# Which nanobody side chains suit a PqqD-family chaperone? A worked example

The target is the lasso peptide biosynthesis PqqD family chaperone from *Metabacillus fastidiosus*.

Target sequence: MEQILELPLNTQIVRSEGFVASDMDGEKVMMSIANGKYYNLGETGGVIWDFLQSPVSINQIVTKLMSEYDVEERVCREEVLSFLVLLYKEGLVKTNQKEDR

Starting binder, a nanobody (both chains are numbered sequentially from their first residue): QVQLQESGGGSVQPGGSLTLSCAASGYSIVFFNMGWFRQAPGKENEGVAAITADGGTTTYADSVKGRFTISRDNAKDTVYLRMNSLKPEDTAIYYCASRNAIDRRPGPYKYWGQGTQVTVSS

Predicted structure:
């Protein structure tokens, strides 16, 4: 049975605790303290990760990225949403609706 | 650095099937788009199949559509290529490759495996 994960556009999203981040050649590399799993978020993913140090919505992330990059809003929104869903499924971010999971 | 290791290659008769696996170590594949490429003797490297990080989009070379299926299991950090109805023309070294998912557009794959040989002959 497949589960479809949703993130409403106005949901506030913030980094989870328990991960260590480092910049390597402009890419954001992450490690889970709990299990030692490593992630590479890339350059753009690293920028998004930095925005997530405080609770932000998808709309806020898109607005910020469009101010820094020459990108179409629809494409930016699709990419940001997909990336945030991946972060959420992996436990790297949490929503303000349920901080304790 | 992510390290990719292909397996599942071998020899098979025309019409047969094989499933290739690509196991990742180092970094998780969660944030990577993944692809399979192949190089036949005397030919240039050719894209075979690709799958986005979220699994929502798959693409295939025309020569393999309907015969090959790419899939991924992020929990196992593994990508698969199920190859059915194999033809002698599918004989090649098959490579797994990856690039960061946030860039969905065509561009160079950054991380590559060492390849696994597939041979289709009578």
């Amino acid at each position: 049975m497949e589960q479809i994960l949703e993130l409403p556009l106005n949901t506030q999203i913030v980094r989870s605790e328990g991960f260590v981040a480092s910049d390597m050649d402009g890419e954001k590399v992450m490690m889970s303290i709990a299990n030692g799993k490593y992630y590479n978020l890339g350059e753009t993913g690293g920028v998004i990760w930095d925005f997530l140090q405080s609770p932000v919505s998808i709309n806020q992330i898109v607005t910020k990225l469009m101010s820094e990059y020459d990108v179409e809003e629809r494409v930016c929104r699709e990419e940001v949403l997909s990336f945030l869903v991946l972060l959420y499924k992996e436990g790297l971010v949490k929503t303000n609706q349920k901080e304790d999971r | 650095q992510v390290q990719l290791q292909e397996s599942g290659g071998g020899s098979v008769q025309p019409g047969g099937s094989l499933t290739l696996s690509c196991a990742a170590s180092g970094y998780s594949i969660v944030f990577f788009n993944m692809g399979w490429f192949r190089q036949a003797p005397g030919k240039e490297n050719e894209g075979v199949a690709a799958i986005t990080a979220d699994g929502g989009t798959t693409t295939y070379a025309d020569s393999v559509k309907g015969r090959f299926t790419i899939s991924r299991d992020n929990a196992k950090d593994t990508v698969y290529l199920r190859m059915n109805s194999l033809k002698p023309e599918d004989t090649a070294i098959y490579y797994c490759a990856s690039r960061n998912a946030i860039d969905r557009r065509p561009g160079p794959y950054k991380y590559w495996g060492q390849g696994t040989q597939v041979t289709v002959s009578s």

All the structures and binding outcomes described here were computed by models; none was measured in a laboratory.

## 1. D54F and K110Y

This variant put Phe in place of Asp54 in CDR2 and Tyr in place of Lys110 in CDR3. It was predicted to bind far worse, so the starting design stayed the incumbent. The binder's Asp54 had hydrogen-bonded to target Ser82, and its Lys110 had formed a salt bridge with target Glu27. The model could not place the new side chains with confidence, so their contacts are unknown. Losing the positive charge opposite Glu27 may have contributed, but the two effects can't be separated.

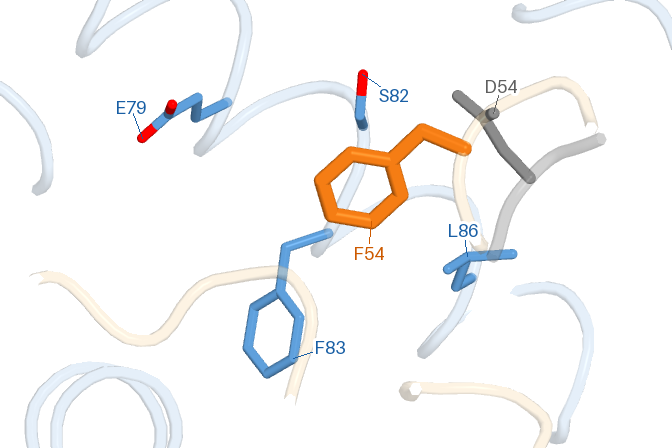
Close-up of D54F, with the old side chain in gray, the new one in orange and target residues Glu79, Ser82, Phe83 and Leu86 in blue. These views use one predicted model apiece and draw its polar contacts as dashes; the discussion ignores those that don't recur across predictions.

## 2. F32W

Here a single CDR1 substitution replaced Phe32 with the larger Trp. Predicted binding was reduced, and the incumbent was kept. Phe32 had rested against target Asn40, and Trp32 did the same. The listed contacts therefore don't explain the drop; the extra bulk may simply have fitted less well.

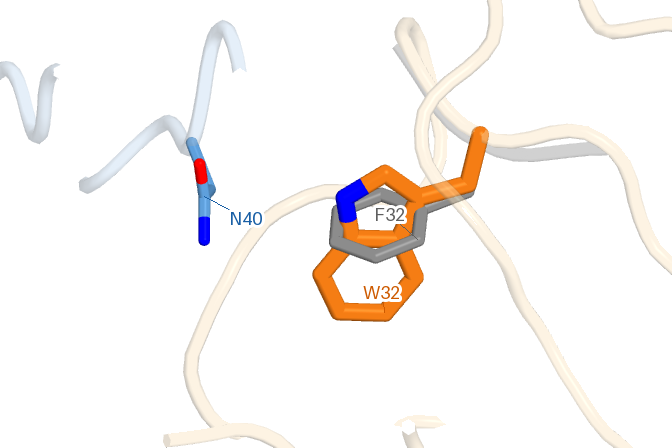
Close-up of F32W, with target residue Asn40 drawn.

## 3. G26V and Y27W

Two neighboring CDR1 residues changed together: Gly26 to Val and Tyr27 to Trp. The pair was a better predicted binder and became the incumbent. Residue 26 made only slight contact with target Tyr38 before and after. Tyr27 had lain against target Val29, Tyr38, Tyr39 and Asn40; Trp27 kept the last three and exchanged Val29 for Met24. In CDR3, Asn100 gained a hydrogen bond to the backbone of Leu41, and Ile102 reached Ile48. A larger aromatic surface probably suits this patch, although Val26 may share the credit.

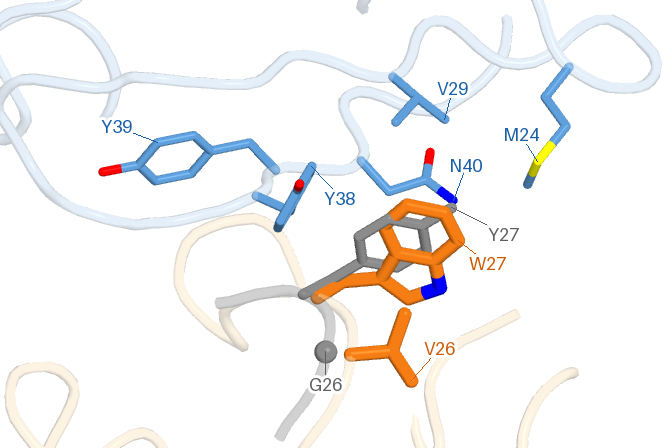
Close-up of Y27W and G26V, with target residues Met24, Val29, Tyr38, Tyr39 and Asn40 drawn.

## 4. D54Y and Y111E

This variant replaced Asp54 in CDR2 with Tyr and Tyr111 in CDR3 with Glu. By the score it was inferior, and it was not carried forward. Tyr54 sat against target Ser82, Val85 and Leu86, where Asp54 had made only light contact with Ser82 and Leu86. At the other site, Tyr111 had hydrogen-bonded to target Glu27, while Glu111 held no lasting contact. A likely reason is that a second negative charge near Glu27 was unfavorable, outweighing whatever Tyr54 offered.

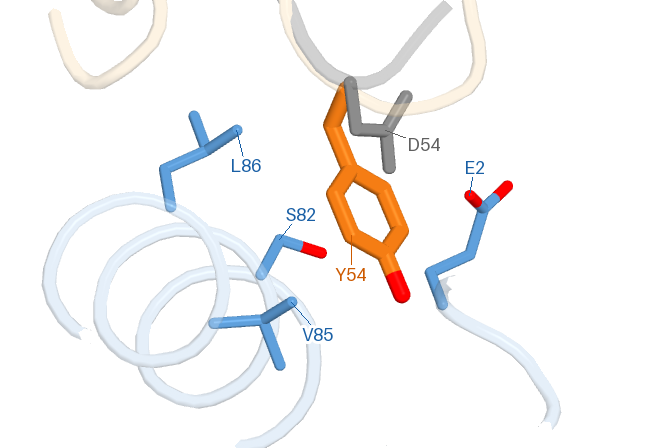
Close-up of D54Y, with target residues Glu2, Ser82, Val85 and Leu86 drawn.

## 5. F31I and D54S

Phe31 in CDR1 became Ile, and Asp54 in CDR2 became Ser. Predicted binding was greatly reduced, leaving the incumbent in place. Phe31 had been in contact with target Tyr39, Leu41, Phe83, Leu86, Leu87 and Leu92; Ile31 kept only Leu41, Phe83 and Leu86. Position 54 had touched the target lightly and still did. The smaller, non-aromatic side chain probably filled the greasy pocket less completely, though the pairing leaves some doubt.

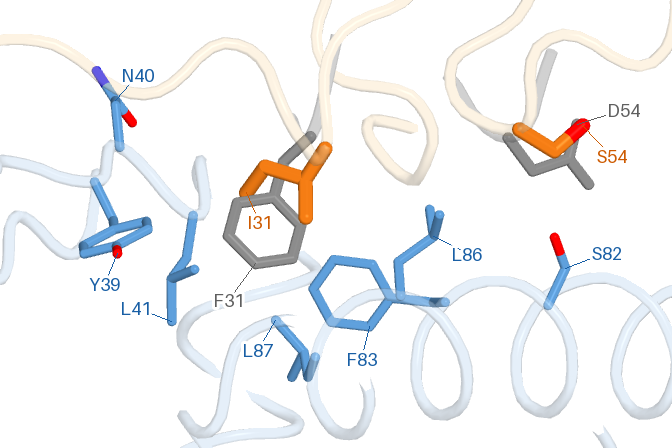
Close-up of F31I and D54S, with target residues Tyr39, Asn40, Leu41, Ser82, Phe83, Leu86 and Leu87 drawn.

## 6. V26S and F32L

Two CDR1 substitutions came together: Val26 to Ser and Phe32 to Leu. Predicted binding was essentially unchanged, so the incumbent stayed. Ser26 paired backbone to backbone with target Tyr38, while Leu32 only grazed Asn40, which Phe32 had covered. Elsewhere, the binder's Gln1 and Val2 picked up Asn40, but Trp27 lost Met24 and Val30 lost Glu90. These gains and losses may have roughly cancelled.

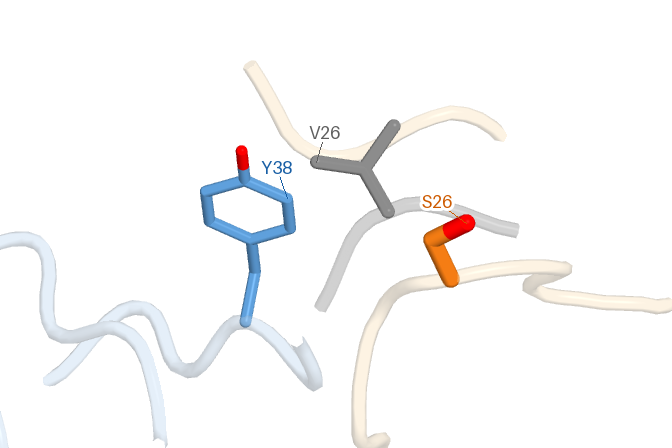
Close-up of V26S, with the old binder laid onto the new pose and target residue Tyr38 drawn.

## 7. F31I and A53W

Ile replaced Phe31 again, this time with Trp in place of Ala53 in CDR2. The variant was a much poorer predicted binder and was dropped. Phe31 had filled the pocket formed by target Tyr39, Leu41, Phe83, Leu86, Leu87 and Leu92, while Ala53 had only grazed Leu86. Neither new side chain could be placed reliably. Losing the aromatic ring at 31 is a plausible cause, but a bulky Trp53 could also have disturbed the fit.

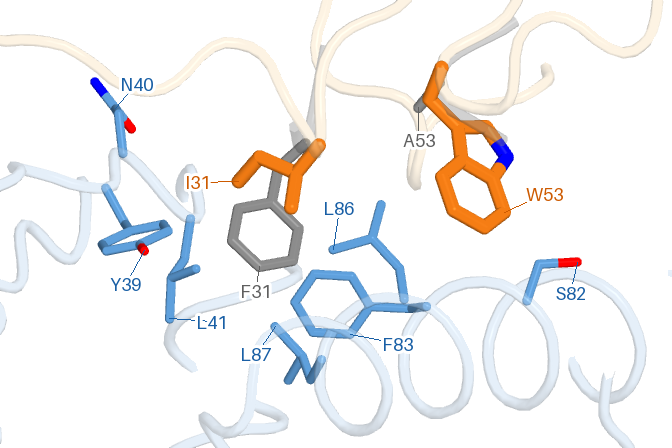
Close-up of F31I and A53W, with target residues Tyr39, Asn40, Leu41, Ser82, Phe83, Leu86 and Leu87 drawn.

## 8. F31Y and D103Y

This variant put Tyr at Phe31 in CDR1 and at Asp103 in CDR3. It was predicted to bind far worse, and the incumbent held. Phe31 had its usual hydrophobic neighbors on the target, and Asp103 had touched Thr44 only lightly. The model gave no trustworthy position for either Tyr. Tyr31 keeps the ring but adds a polar hydroxyl, which may be unwelcome among Leu and Phe side chains; D103Y could also be at fault.

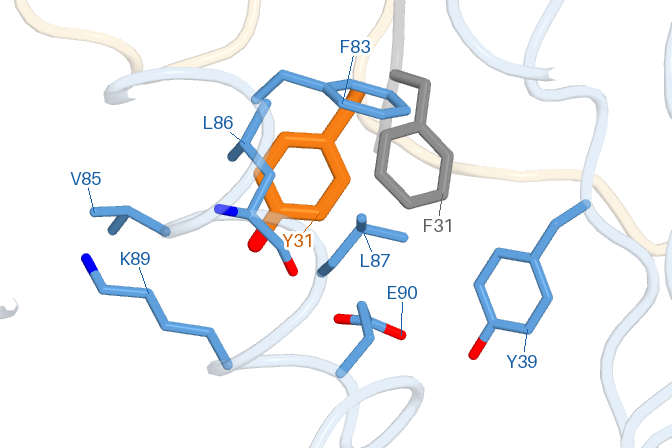
Close-up of F31Y, with the variant laid onto the earlier design's pose and target residues Tyr39, Phe83, Val85, Leu86, Leu87, Lys89 and Glu90 drawn.

## 9. N100L and R104L

Two polar CDR3 residues, Asn100 and Arg104, both became Leu. The score barely moved, and the incumbent was retained. Asn100 had hydrogen-bonded to the backbone of target Asn40 and Leu41; Leu100 could only lie against Leu41 and Gly42. Arg104 had formed a salt bridge with Glu79; Leu104 gave that up but added contact with Leu65 and a backbone hydrogen bond to Thr44. Hydrophobic contact may have offset the lost polar bonds.

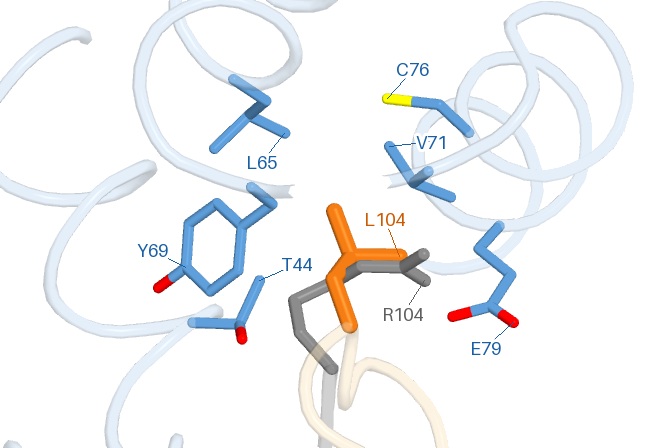
Close-up of R104L, with target residues Thr44, Leu65, Tyr69, Val71, Cys76 and Glu79 drawn.

## 10. V30M and D54Y

Val30 in CDR1 became Met, and Asp54 in CDR2 became Tyr. This variant was superior by the score and became the incumbent. Val30 had touched only target Glu90; the longer Met30 also reached Tyr39 and Leu86. Tyr54 covered Ser82, Phe83 and Leu86, which Asp54 had scarcely engaged. Asp103 also gained a hydrogen bond to the backbone of Glu43, despite lying near the like-charged Glu27. Broader hydrophobic cover is the likely benefit, but the two substitutions were not tested apart.

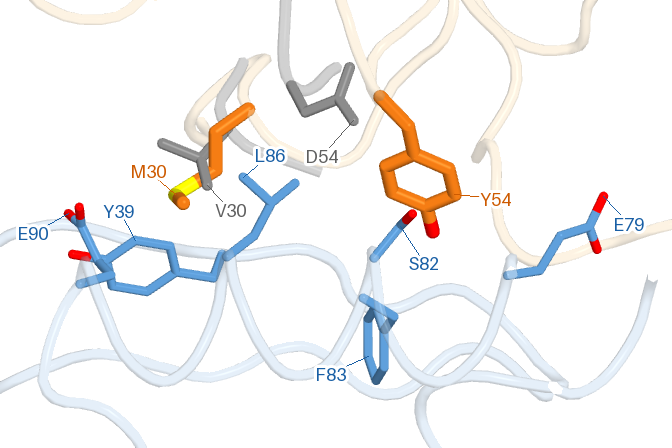
Close-up of D54Y and V30M, with target residues Tyr39, Glu79, Ser82, Phe83, Leu86 and Glu90 drawn.

## 11. I102T

One CDR3 substitution replaced Ile102 with Thr. Predicted binding fell sharply, and the incumbent stayed. Ile102 had been buried against target Thr44, Ile48, Glu79 and Phe83. Thr102 lost Ile48 and Glu79, yet gained hydrogen bonds to Thr44 and to the backbone of Leu41 and Gly45. Those new bonds evidently did not compensate in the prediction, probably because a smaller, more polar side chain fills this greasy site poorly.

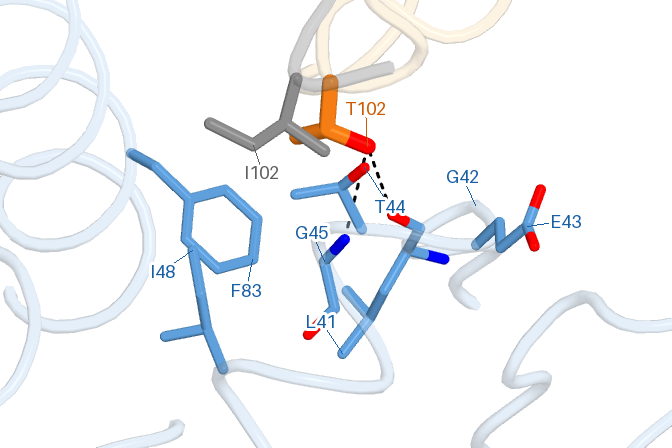
Close-up of I102T, with target residues Leu41, Gly42, Glu43, Thr44, Gly45, Ile48 and Phe83 drawn.

## 12. W27Y and Y54V

Trp27 in CDR1 went back to Tyr, and Tyr54 in CDR2 became Val. The result was a far poorer predicted binder, and it was not kept. Tyr27 exchanged Met24 for Val29 while holding Tyr38, Tyr39 and Asn40. Val54 kept Ser82 and Leu86 but lost Phe83. In CDR3, Asp103 also lost its contacts with Gly42 and Glu43. Both substitutions removed aromatic surface, which may be the common cause.

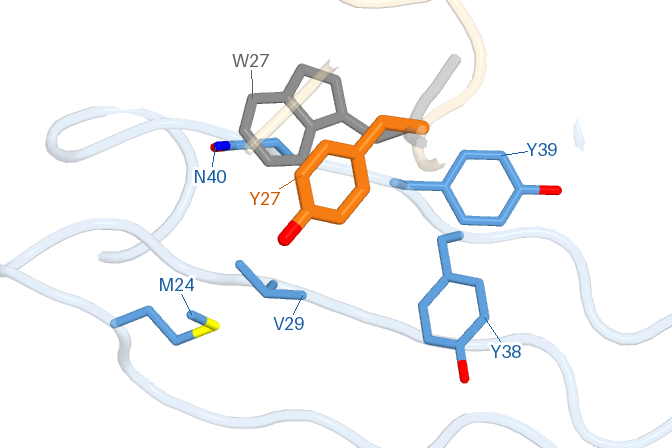
Close-up of W27Y, with target residues Met24, Val29, Tyr38, Tyr39 and Asn40 drawn.

## 13. N100Y and D103S

In CDR3, Asn100 became Tyr and Asp103 became Ser. Predicted binding was much worse, so the incumbent remained. Tyr100 actually touched more of the target, hydrogen-bonding to Glu27 and Asn40 and lying against Leu41 and Gly42. Ser103, however, only skimmed Thr44 and Glu79, whereas Asp103 had hydrogen-bonded to Glu43 and Thr44. Losing those bonds may have mattered, though a bulky Tyr100 could also have strained the loop.

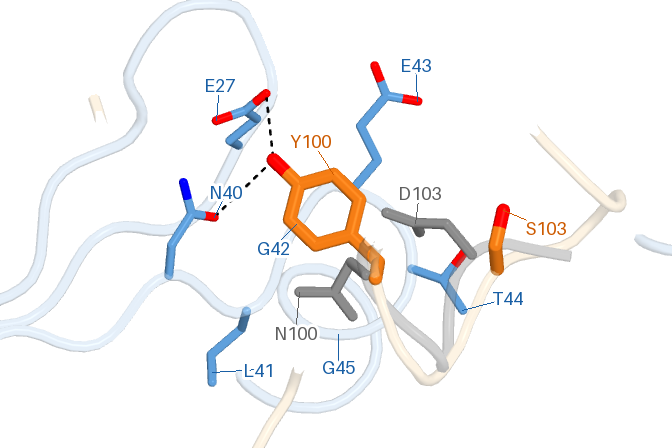
Close-up of N100Y and D103S, with target residues Glu27, Asn40, Leu41, Gly42, Glu43, Thr44 and Gly45 drawn.

## 14. W27Y and Y54A

Tyr again replaced Trp27, now with Ala in place of Tyr54. This variant too was predicted to bind far worse and was set aside. Tyr27 once more took up Val29 instead of Met24. Ala54 merely brushed Leu86, having lost the contacts of Tyr54 with Ser82 and Phe83. The small Ala probably left that surface uncovered, but the share owed to each position remains unknown.

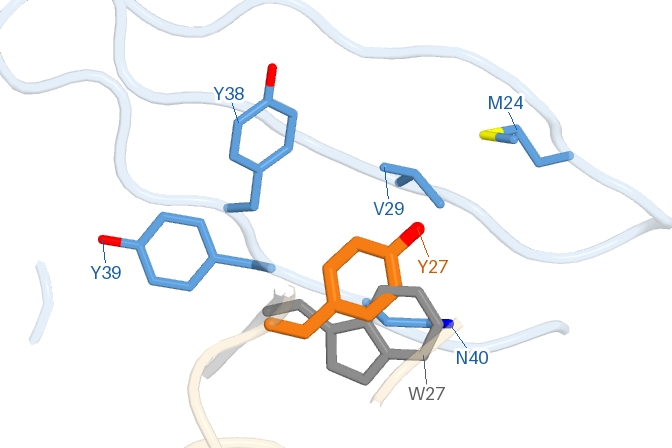
Close-up of W27Y, with target residues Met24, Val29, Tyr38, Tyr39 and Asn40 drawn.

## 15. D103L

Asp103 in CDR3 was changed to Leu on its own. It proved inferior by the score, and the incumbent was kept. Asp103 had hydrogen-bonded to target Glu43 and Thr44. Leu103 turned to a different set, touching Thr44, Leu65, Tyr69, Cys76 and Glu79. More hydrophobic contact did not help here, perhaps because Leu cannot replace the hydrogen bonds of the Asp side chain.

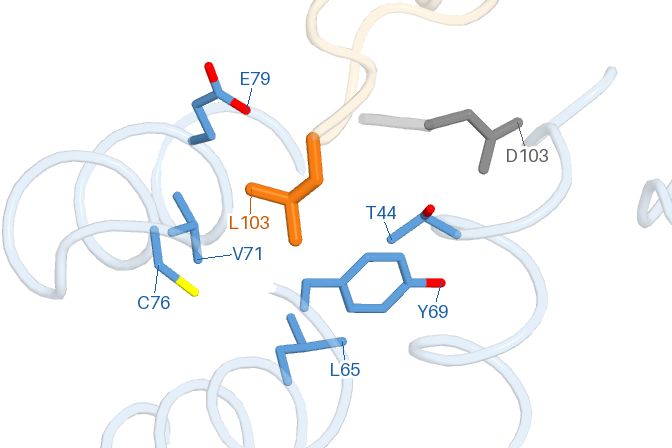
Close-up of D103L, with the old binder laid onto the new pose and target residues Thr44, Leu65, Tyr69, Val71, Cys76 and Glu79 drawn.

## 16. R104F

Next door, Arg104 was replaced by Phe, again alone. Predicted binding improved, and this variant became the incumbent. Arg104 had relied on target Glu79, through a salt bridge and direct contact. Phe104 gave up the salt bridge but spread over Thr44, Leu65, Tyr69, Val71, Cys76 and Glu79, with a backbone hydrogen bond to Thr44. A large aromatic side chain apparently suits this mostly hydrophobic groove better than a charge does.

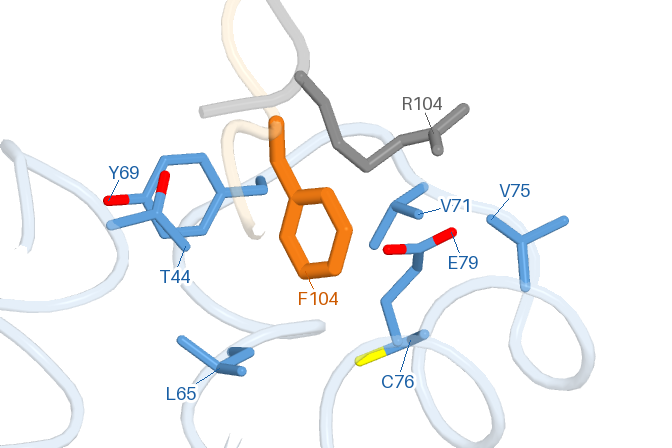
Close-up of R104F, with target residues Thr44, Leu65, Tyr69, Val71, Val75, Cys76 and Glu79 drawn.

## 17. N100G and R105I

Asn100 became Gly and Arg105 became Ile, both in CDR3. The variant was a much poorer predicted binder, and the incumbent stayed. Gly100 has no side chain to hydrogen-bond to the Asn40 backbone, and it kept no lasting contact. Ile105 still touched target Tyr69 but lost the salt bridge that Arg105 had made with Glu43. Either loss, or both, could account for the result.

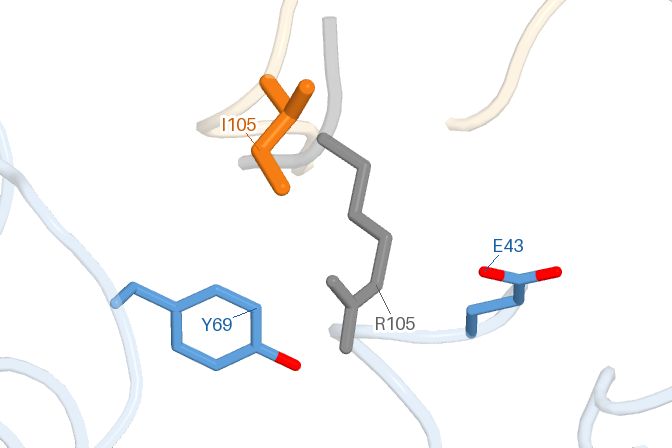
Close-up of R105I, with target residues Glu43 and Tyr69 drawn.

## 18. N100I and F104G

The last variant changed Asn100 to Ile and Phe104 to Gly. Its predicted binding was far worse, and the incumbent was not replaced. Asn100 had hydrogen-bonded to the Asn40 backbone, and Phe104 had filled the groove around Leu65, Tyr69 and Val71. The modelled placement of both replacements was too uncertain to interpret. Removing the large Phe side chain is a reasonable suspect, with N100I a possible contributor.

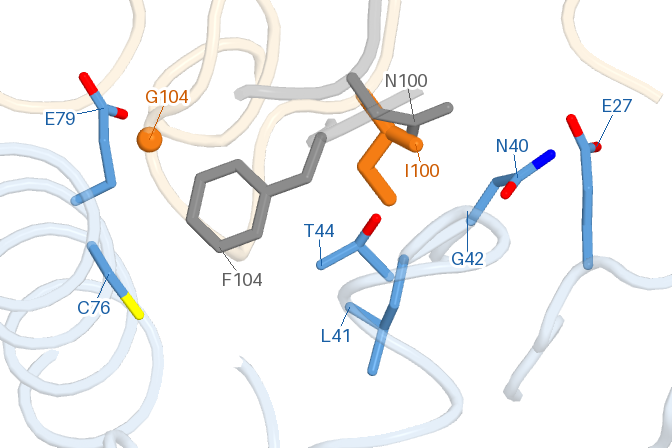
Close-up of F104G and N100I, with the variant laid onto the earlier design's pose and target residues Glu27, Asn40, Leu41, Gly42, Thr44, Cys76 and Glu79 drawn.

## The best design

The overall best was the R104F variant, which carried G26V, Y27W, V30M, D54Y and R104F. It was predicted to bind far better than the starting design.

Final sequence: QVQLQESGGGSVQPGGSLTLSCAASVWSIMFFNMGWFRQAPGKENEGVAAITAYGGTTTYADSVKGRFTISRDNAKDTVYLRMNSLKPEDTAIYYCASRNAIDFRPGPYKYWGQGTQVTVSS

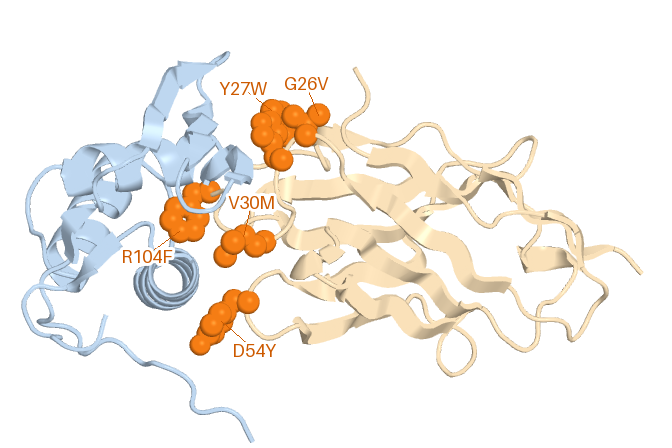
The whole final complex, with the target in pale blue, the binder in pale orange and the side chains that differ from the start as orange spheres.

## What this target wants from a binder

The predictions favor a largely hydrophobic, aromatic interface, edged by a few well-placed polar groups. Position 31 should stay Phe: Ile and Tyr both accompanied large losses, though always beside another substitution. Position 102 needs a greasy side chain such as Ile, since Thr alone was much worse. At 104, Phe alone beat Arg, whereas Leu, paired with N100L, had brought no gain.

Trp27, Met30 and Tyr54 look favorable, but with less certainty, because each was only ever tested in company. Tyr54 appeared in one losing pair and one winning pair, so its partner matters. Phe32 is best not enlarged to Trp; Leu there, together with V26S, made no difference.

Among the polar positions, Asp103 is worth keeping, as Leu alone was worse. Asn100 seems useful for its hydrogen bond to the Asn40 backbone, though Leu was tolerated alongside R104L. Arg105 and Lys110 pair with target Glu43 and Glu27, and losing either charge coincided with a large predicted drop in paired variants. Avoid adding negative charge near Glu27, shrinking the side chains that fill the hydrophobic pockets, or assuming that more contacts will mean a better prediction.